User: How does a small helical protein hold a surface crowded with lysine and arginine, where a few greasy side chains sit among the charges? Too much grease wastes the charges, and too much acid ignores the grease. The target is a bacterial protein, the putative ATP-dependent zinc protease domain-containing protein, and the binder is a 69-residue minibinder.
Target sequence: MPTNPNPPIVIGWLEKVAFPVWGIKRIVAKIDTGAKTSSIHAENIVEREDGQIEFDVVTSQSERKKDDKLVHIVTPYIRKTSVRSSSGRAQNRYVVKTVMTLGGVEKEIEITLSSRKKMLRRVLIGRTTLSGSFIVDVSQKHIA
Starting binder sequence: QESFEEYKERILKYLNSQYEEVEDTDDEEDEEIRKELKKLLKYVENGEDEKKIRKAMKKFLYKFGLDDQ

Folding the sequences together gives this model.
């Protein structure tokens, strides 16, 4: 495993992050050490013939303010897997790369597009994003 | 297969976990969510009518763009 020469920073279990390549300056993320790969809720996911994926990210909490807070993204995917949903239908899951900023740390990450929204927070930060860069203080929120 | 009491326990656990995420924030959108969650939690905790509770849950989920739980 590659080593990180900078010491990891301490973050809380809920933090504000940015995705500067996507033009998302601030979105609340839940830190989820139970997940291997980070995820973000995405809408209107469409695979293009050229190997790119199109999708929208809503950055507000309310669907009624969607037009003011919608970001459209076109990017290559790095992995595609087929998974069975709770309804039993096969659905594709796409993993993309982007840059995340958290607590002054800028890191290239892999993140899974989730087509379902089960939690209020659209972004979950998993172990591969945390590894080598962040240590989680589960008693704190928004300290980074 | 899920009893009403089991459903009630499950949704209370879910709602409490979501409330924790907005409890101590000063974001305006979080304030709206916090108010709606607090109201819904009280309604579910005190409610005996399964139809009314499921309707209130559906309304909340729709308002915040959440899939069925």
């Amino acid at each position: 495993m590659p080593t990180n020469p900078n010491p990891p920073i301490v973050i809380g279990w809920l933090e504000k992050v940015a995705f500067p390549v996507w033009g998302i300056k601030r979105i609340v993320a839940k830190i989820d050490t139970g997940a291997k790969t980070s995820s973000i809720h995405a809408e209107n996911i469409v695979e293009r013939e050229d190997g790119q994926i199109e999708f929208d990210v809503v950055t507000s909490q309310s669907e009624r303010k969607k037009d003011d807070k919608l970001v459209h993204i076109v990017t290559p995917y790095i992995r595609k897997t087929s998974v069975r949903s709770s309804s039993g239908r096969a659905q594709n899951r796409y993993v993309v790369k982007t840059v995340m900023t958290l607590g002054g740390v800028e890191k290239e990450i892999e993140i899974t597009l989730s087509s379902r929204k089960k939690m209020l927070r659209r972004v979950l930060i998993g172990r591969t994003t945390l590894s080598g860069s962040f240590i989680v203080d589960v008693s704190q929120k928004h300290i980074a | 297969q899920e009893s009403f009491e089991e459903y009630k326990e499950r949704i209370l656990k879910y709602l409490n976990s979501q409330y924790e995420e907005v409890e101590d924030t000063d974001d305006e959108e979080d304030e709206e969510i916090r108010k709606e969650l607090k109201k819904l939690l009280k309604y579910v905790e005190n409610g005996e009518d399964e139809k009314k509770i499921r309707k209130a849950m559906k309304k909340f989920l729709y308002k915040f763009g959440l899939d069925d739980q």
What does the starting design do there?

Model: It uses both kinds of chemistry. On binder helix 1, E21 forms salt bridges with target K30 and R121, E20 packs on target W13, and the side chain of Q18 bonds to the backbone of target L120. On helix 2, E29 bonds to the backbone of target Q61, D30 pairs with target R121, and I33 lies on target L120. Near the C-terminus, F64 and L66 cover target L120, while D67 pairs with target R116. The structures and the verdicts here are both computed; nobody has measured binding, so "helpful" and "harmful" are predictions. Each variant is compared with the reference, the best design so far.

User: Take helix 2 first. What if the variant carries E29->M and D30->F?

Model: In the reference, E29 packs on target S60 and Q61 and its side chain hydrogen-bonds to the backbone of Q61, while D30 makes a salt bridge with target R121. The pair of mutations is predicted to be strongly harmful, and the reference stays. The model finds no placement it trusts for the variant. A likely reason is that two acids are lost beside a basic surface, though the pair can't say which loss matters more.

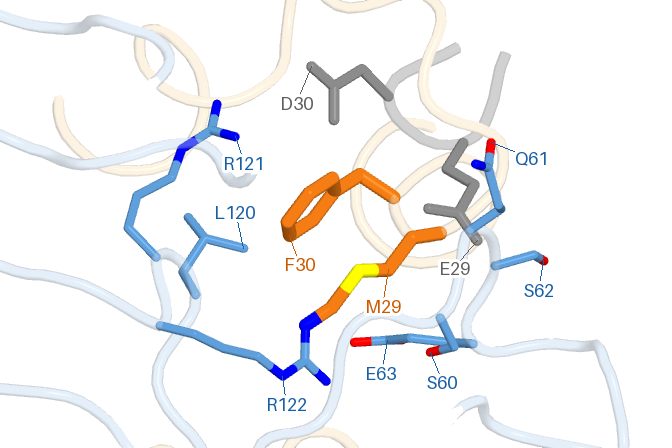
Close-up of E29->M and D30->F near target S60, Q61, L120 and R121, with the old side chains gray, the new ones orange and the target's residues blue. Throughout, dashed lines are the polar contacts of just the one model drawn; the discussion ignores those that don't recur across predictions.

User: And Y14->E on helix 1 together with F64->L on helix 3?

Model: The side chain of Y14 hydrogen-bonds to the backbone of target K118. F64 packs on target L120, and its own backbone bonds to target K117. The calculation disfavors this variant, plainly rather than drastically, so the reference is unchanged. The predicted pose is again unreliable. Leucine is smaller than phenylalanine and may cover L120 less well, but the Y14 mutation could be just as responsible.

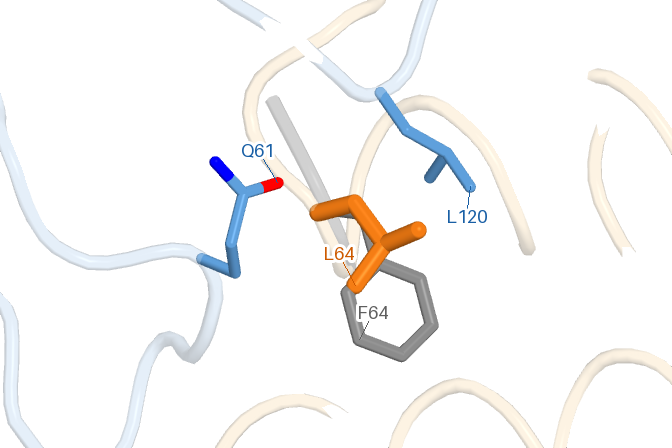
Close-up of F64->L beside target Q61 and L120.

User: Suppose I33->S on helix 2 is joined by L66->Y in the C-terminal loop.

Model: I33 packs on target Q61 and L120, and L66 lies across target K117, K118, M119 and L120. Together the mutations are predicted to be very harmful; the reference holds. No dependable pose emerges, so there are no new contacts to read. Tyrosine is bulkier and more polar than leucine, and it may suit the place of L66 poorly. The part played by serine is unresolved.

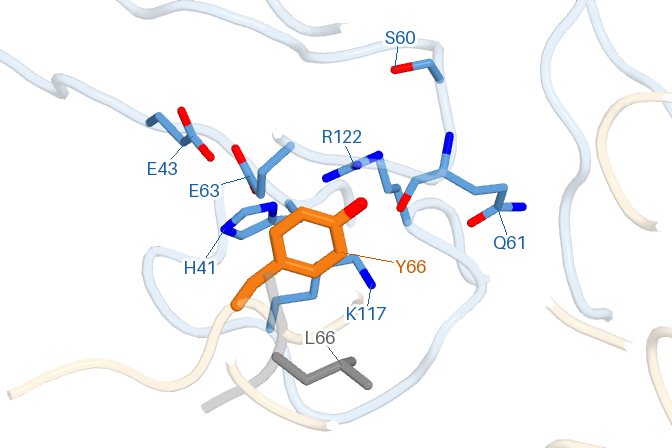
Close-up of L66->Y, laid onto the earlier design's pose, near target Q61, E63 and K117.

User: What about two residues that do little: T25->E in the loop after helix 1, and G65->N just after helix 3?

Model: T25 only brushes target H142, and G65 sits at the edge of target E63 and K117. This variant is predicted to be helpful, and it becomes the new reference with both mutations. E25 gains a salt bridge with target K141 and a hydrogen bond to H142. N65 bonds to target K117, and its backbone bonds to target R122. An acid facing a lysine is a sensible gain, though the asparagine may contribute too. Some older contacts slip, including the backbone bond from F64 to K117.

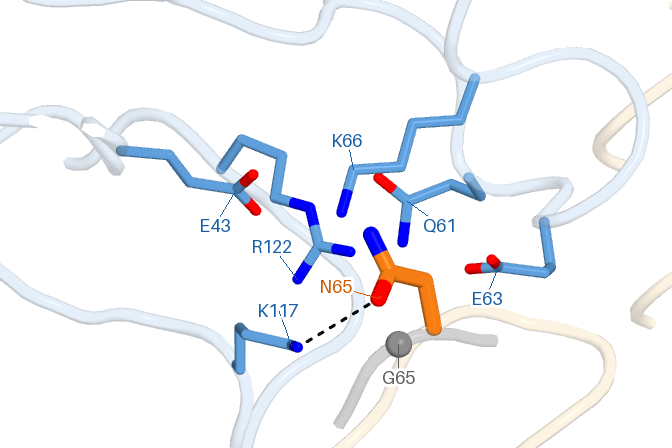
Close-up of G65->N near target E43, E63, K117 and R122.

User: With that reference, how do F64->M and L66->F fare?

Model: F64 now has only light contact with target Q61 and R122, while L66 packs on target M119 and L120. The calculation strongly disfavors the change, and the reference remains. The variant has no trustworthy pose. Methionine gives up the aromatic ring at 64 and phenylalanine adds bulk at 66; either could hurt, and this test doesn't separate them.

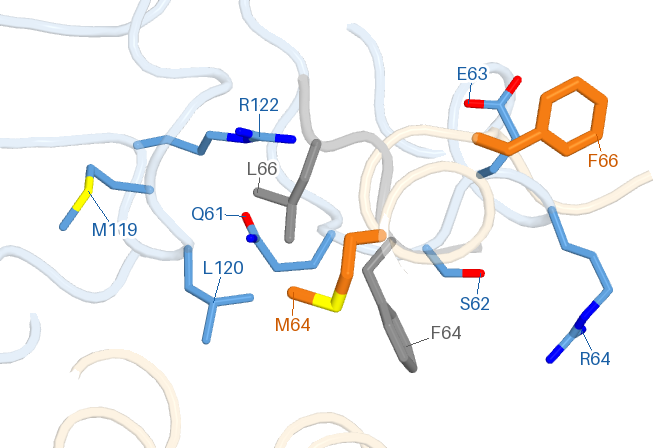
Close-up of L66->F and F64->M, laid onto the earlier design's pose, near target Q61, M119, L120 and R122.

User: Try L66->F again, this time with E29->L.

Model: E29 has a richer role in this reference: it packs on target S60 and Q61, and its side chain bonds to S60 and to the backbones of Q61 and S62. L66 still covers target M119 and L120. The result is predicted to be severely harmful, so nothing is carried forward. Once more the interface is not confidently modelled. Leucine can't replace the hydrogen bonds of E29, which is a probable cost, but L66->F clouds the blame.

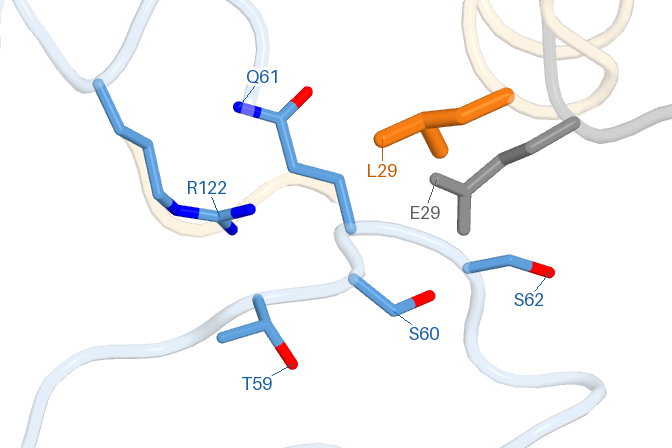
Close-up of E29->L near target S60, Q61 and S62.

User: Now I33->T, with Q69->N near the end of the chain?

Model: I33 packs on target Q61 and L120, and Q69 lies loosely near target K118. The variant is favored by the calculation and becomes the reference. T33 still packs on L120 but leaves Q61, while N69 stays as loosely placed as Q69 was. Elsewhere, E29 reaches target K65 and the backbone of F64 bonds to K117 again, yet E21 loses its salt bridge with R121. These contacts don't clearly explain the gain. They do suggest that position 33 tolerates a smaller, partly polar side chain.

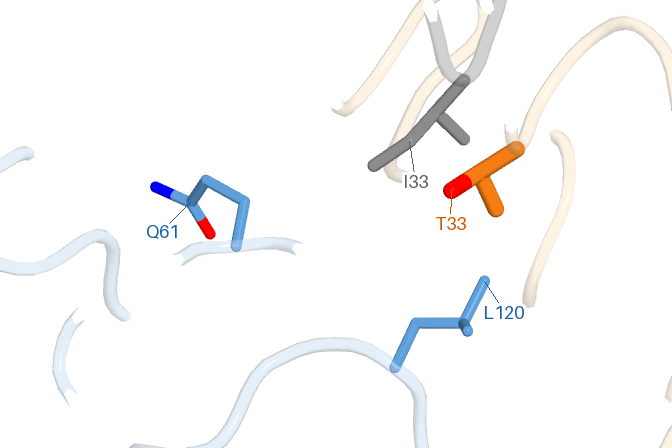
Close-up of I33->T beside target Q61 and L120.

User: What happens with E21->Q on helix 1 and F64->Y on helix 3?

Model: E21 packs on target K30 and R121, has a salt bridge with K30, and bonds to the backbone of R121 through its side chain. F64 packs on target L120, with its backbone bonded to K117. The two mutations together are predicted to be helpful, and both enter the reference. Q21 gives up the K30 salt bridge but keeps its hydrogen bonds and its packing at R121. Y64 keeps the backbone bond and now packs on target Q61, S62 and L120. Tyrosine retains the aromatic ring while adding polarity, which may suit this mixed patch; the share due to Q21 is unknown.

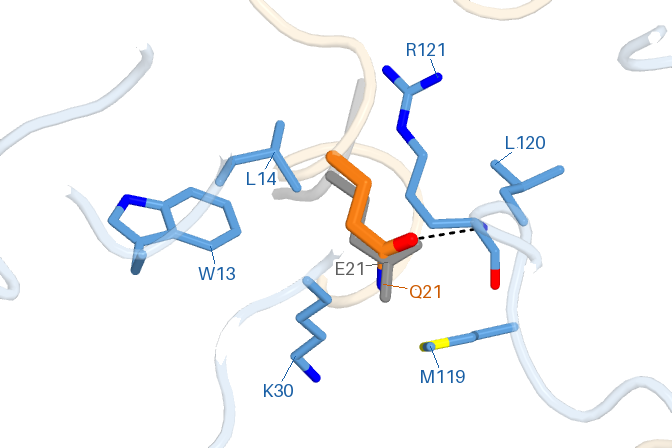
Close-up of E21->Q near target W13, K30, L120 and R121.

User: Could shorter side chains serve, with E20->D and E29->A?

Model: E20 packs on target W13. E29 packs on target S60, Q61 and K65 and bonds to the backbone of Q61. This variant is disfavored by a wide margin, and the reference stands. It has no confident pose. Alanine is too small and nonpolar to do what E29 does, a plausible cause, while aspartate may reach W13 less well. The pairing hides which matters.

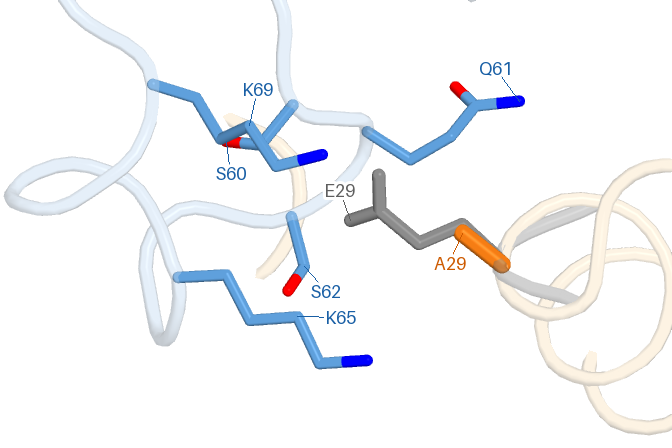
Close-up of E29->A, laid onto the earlier design's pose, near target S60, Q61 and K65.

User: What about D24->G after helix 1 and D67->Q near the C-terminus?

Model: D24 merely grazes target K141. D67 makes a salt bridge with target R116 and a backbone-to-backbone hydrogen bond with K117. The calculation favors the variant, which becomes the reference. G24 makes no steady contact. Q67 trades the salt bridge for a hydrogen bond to R116, packs on that arginine, and keeps the backbone bond to K117. A neutral, longer side chain can evidently serve beside R116 in the model, but G24 may share the credit.

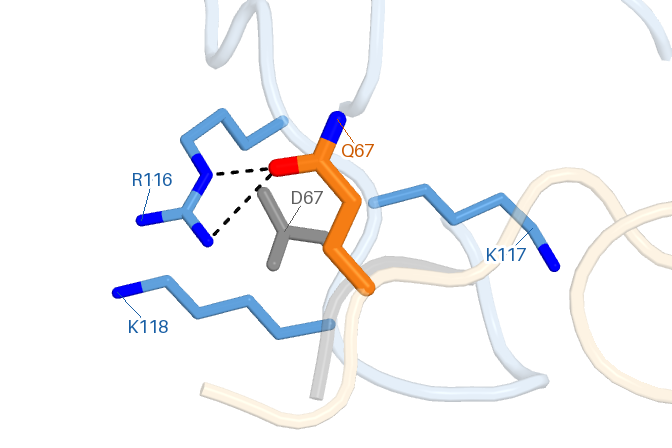
Close-up of D67->Q near target R116, K117 and K118.

User: Would more grease help: Q18->M on helix 1 and E25->V in the loop?

Model: Q18 packs on target M119 and L120, and its side chain bonds to the backbone of L120. E25 holds target K141 by a salt bridge and H142 by a hydrogen bond. The variant is predicted to be highly harmful, leaving the reference in place. M18 keeps only the packing on L120, and V25 has no steady contact. Q21 gains packing on target W13 and L14, which evidently doesn't compensate. The likely cost is the lost polar and charged contacts, at one position or both.

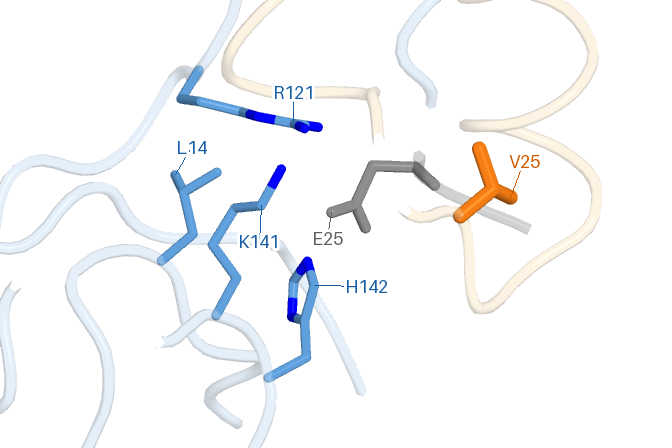
Close-up of E25->V near target K141 and H142.

User: What if Q21->E restores the acid, alongside N69->Q?

Model: Q21 bonds to the backbone of target R121 and packs on that residue, while N69 now bonds to target R116. Restoring both older residues is predicted to be very harmful, and the reference keeps Q21 and N69. E21 regains salt bridges with target K30 and R121 and packs on W13, but its side chain no longer bonds to the R121 backbone. Q69 loses R116 and drifts near K118. More salt bridges, then, don't guarantee a better prediction; the lost hydrogen bonds may matter, though neither mutation is tested alone.

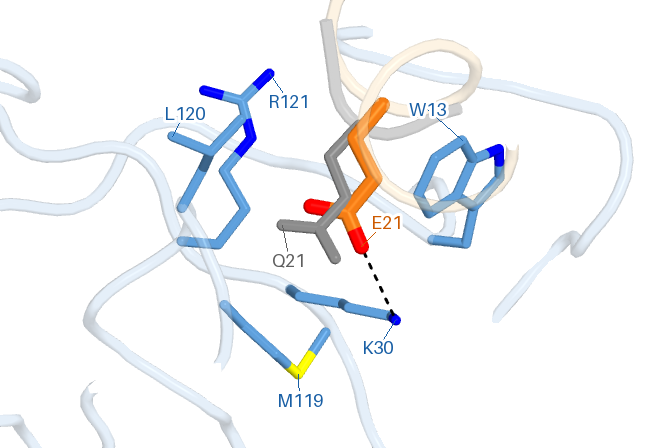
Close-up of Q21->E near target W13, K30 and R121.

User: How about V22->I on helix 1 with L66->P in the loop?

Model: V22 lies at the margin of target Q61, L120 and R121, and L66 packs on target K117, M119 and L120. The pair is strongly disfavored by the calculation, so the reference persists. The modelled pose can't be trusted. Proline is a smaller, more rigid residue than leucine and may cover this patch poorly, but V22->I is not cleared of blame.

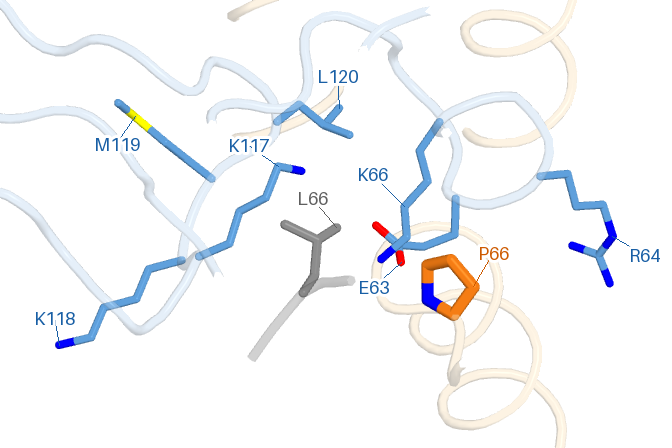
Close-up of L66->P, laid onto the earlier design's pose, near target K117, M119 and L120.

User: Does Q18->M look different when paired with E25->T instead?

Model: The starting contacts are the same: Q18 on target M119 and L120 with its bond to the L120 backbone, and E25 on K141 and H142. This version too is predicted to be severely harmful, and the reference is kept. M18 again packs only on L120, and T25 only skims H142. Threonine has no charge to offer K141, and methionine can't replace the hydrogen bond of Q18. Both times the two positions change together, so their costs remain entangled.

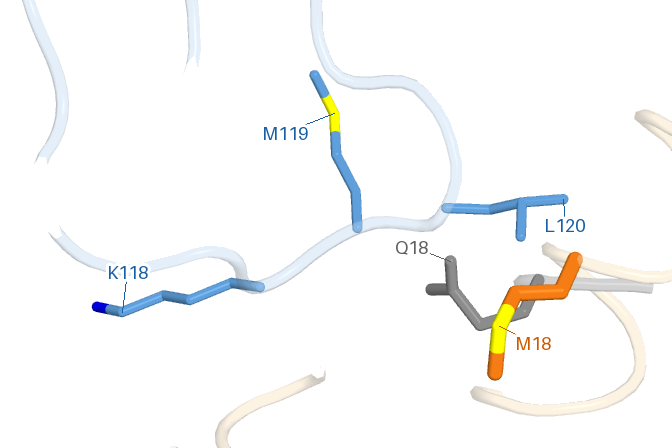
Close-up of Q18->M near target K118, M119 and L120.

User: And E20->D with Q67->N?

Model: E20 packs on target W13, while Q67 bonds to and packs on target R116 and pairs backbone to backbone with K117. The predicted effect is harmful, and large, so the reference doesn't move. The variant lacks a reliable pose. Both mutations shorten a side chain while keeping its chemical type, so lost reach is a reasonable suspicion, not a demonstrated cause.

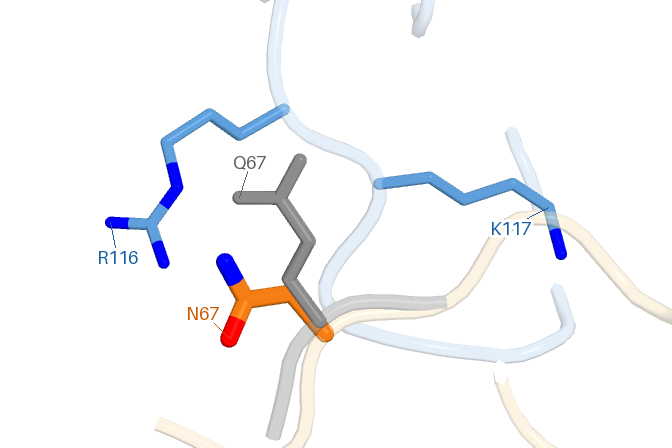
Close-up of Q67->N, laid onto the earlier design's pose, near target R116 and K117.

User: What about Q21->A on helix 1 and L37->E on helix 2?

Model: Q21 bonds to the backbone of target R121 and packs on it; L37 is only marginally near target L120. The calculation finds the variant far less favorable, and the reference remains. E37 does gain a salt bridge with target K118, but A21 has no steady contact and the whole binder settles in a different pose. Alanine can't make the side-chain hydrogen bond of Q21, which may be part of the problem. With the pose changed, no single contact explains the result.

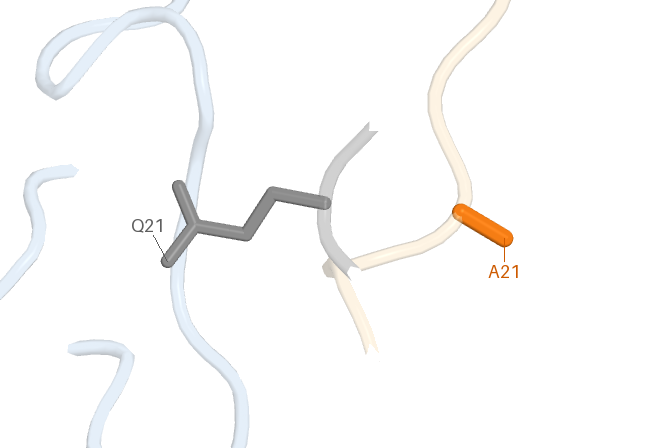
Close-up of Q21->A, with the old binder laid onto the new pose and no target residue near enough to draw.

User: So which design comes out on top overall?

Model: The reference that includes D24->G and D67->Q. Relative to the start it carries E21->Q, D24->G, T25->E, I33->T, F64->Y, G65->N, D67->Q and Q69->N, and it is predicted to be far better than the starting design, with a confident interface.
Final binder sequence: QESFEEYKERILKYLNSQYEQVEGEDDEEDEETRKELKKLLKYVENGEDEKKIRKAMKKFLYKYNLQDN

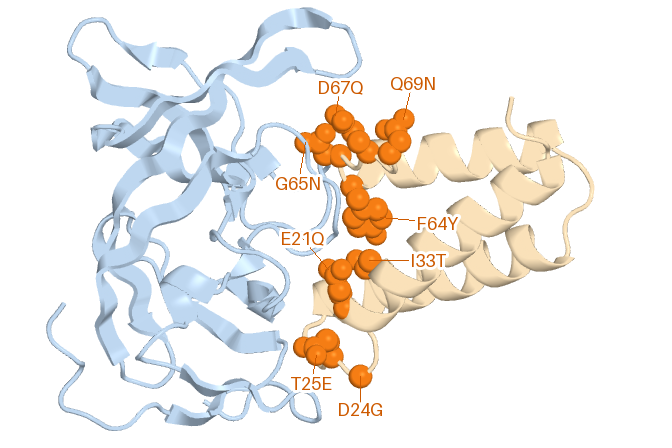
The whole final complex, with the target pale blue, the binder pale orange and the side chains that differ from the start shown as orange spheres.

User: What does this target want from a binder?

Model: The predictions favor a polar frame around a small greasy core. The core is target L120, with M119 beside it. Leucine at binder 66 covers them, and every variant that replaces it, with tyrosine, phenylalanine or proline, is disfavored. An aromatic residue at 64 looks best: tyrosine appears in a helpful variant, leucine and methionine in harmful ones. At 33, threonine is accepted and serine is not, though each arrives with a partner mutation.

Around that core, side chains that hydrogen-bond to the target's backbone seem valuable: Y14 at K118, Q18 at L120, Q21 at R121 and E29 at Q61. Replacing E29 with methionine, leucine or alanine always accompanies a large predicted loss. Acids suit some basic spots, with E25 at K141 and D30 at R121, but not all of them: glutamine is preferred at 21 and 67, near R121 and R116. E20, against W13, should probably keep its length, since both variants with aspartate there do badly. Asparagine at 65 and 69 fits the best design, with less certain individual value.

What to avoid, then, is swapping these polar side chains for greasy ones, trimming them short, or adding salt bridges for their own sake. Because every variant changes two positions at once, these are leanings, not proofs, and single mutations would be the fairest way to test them.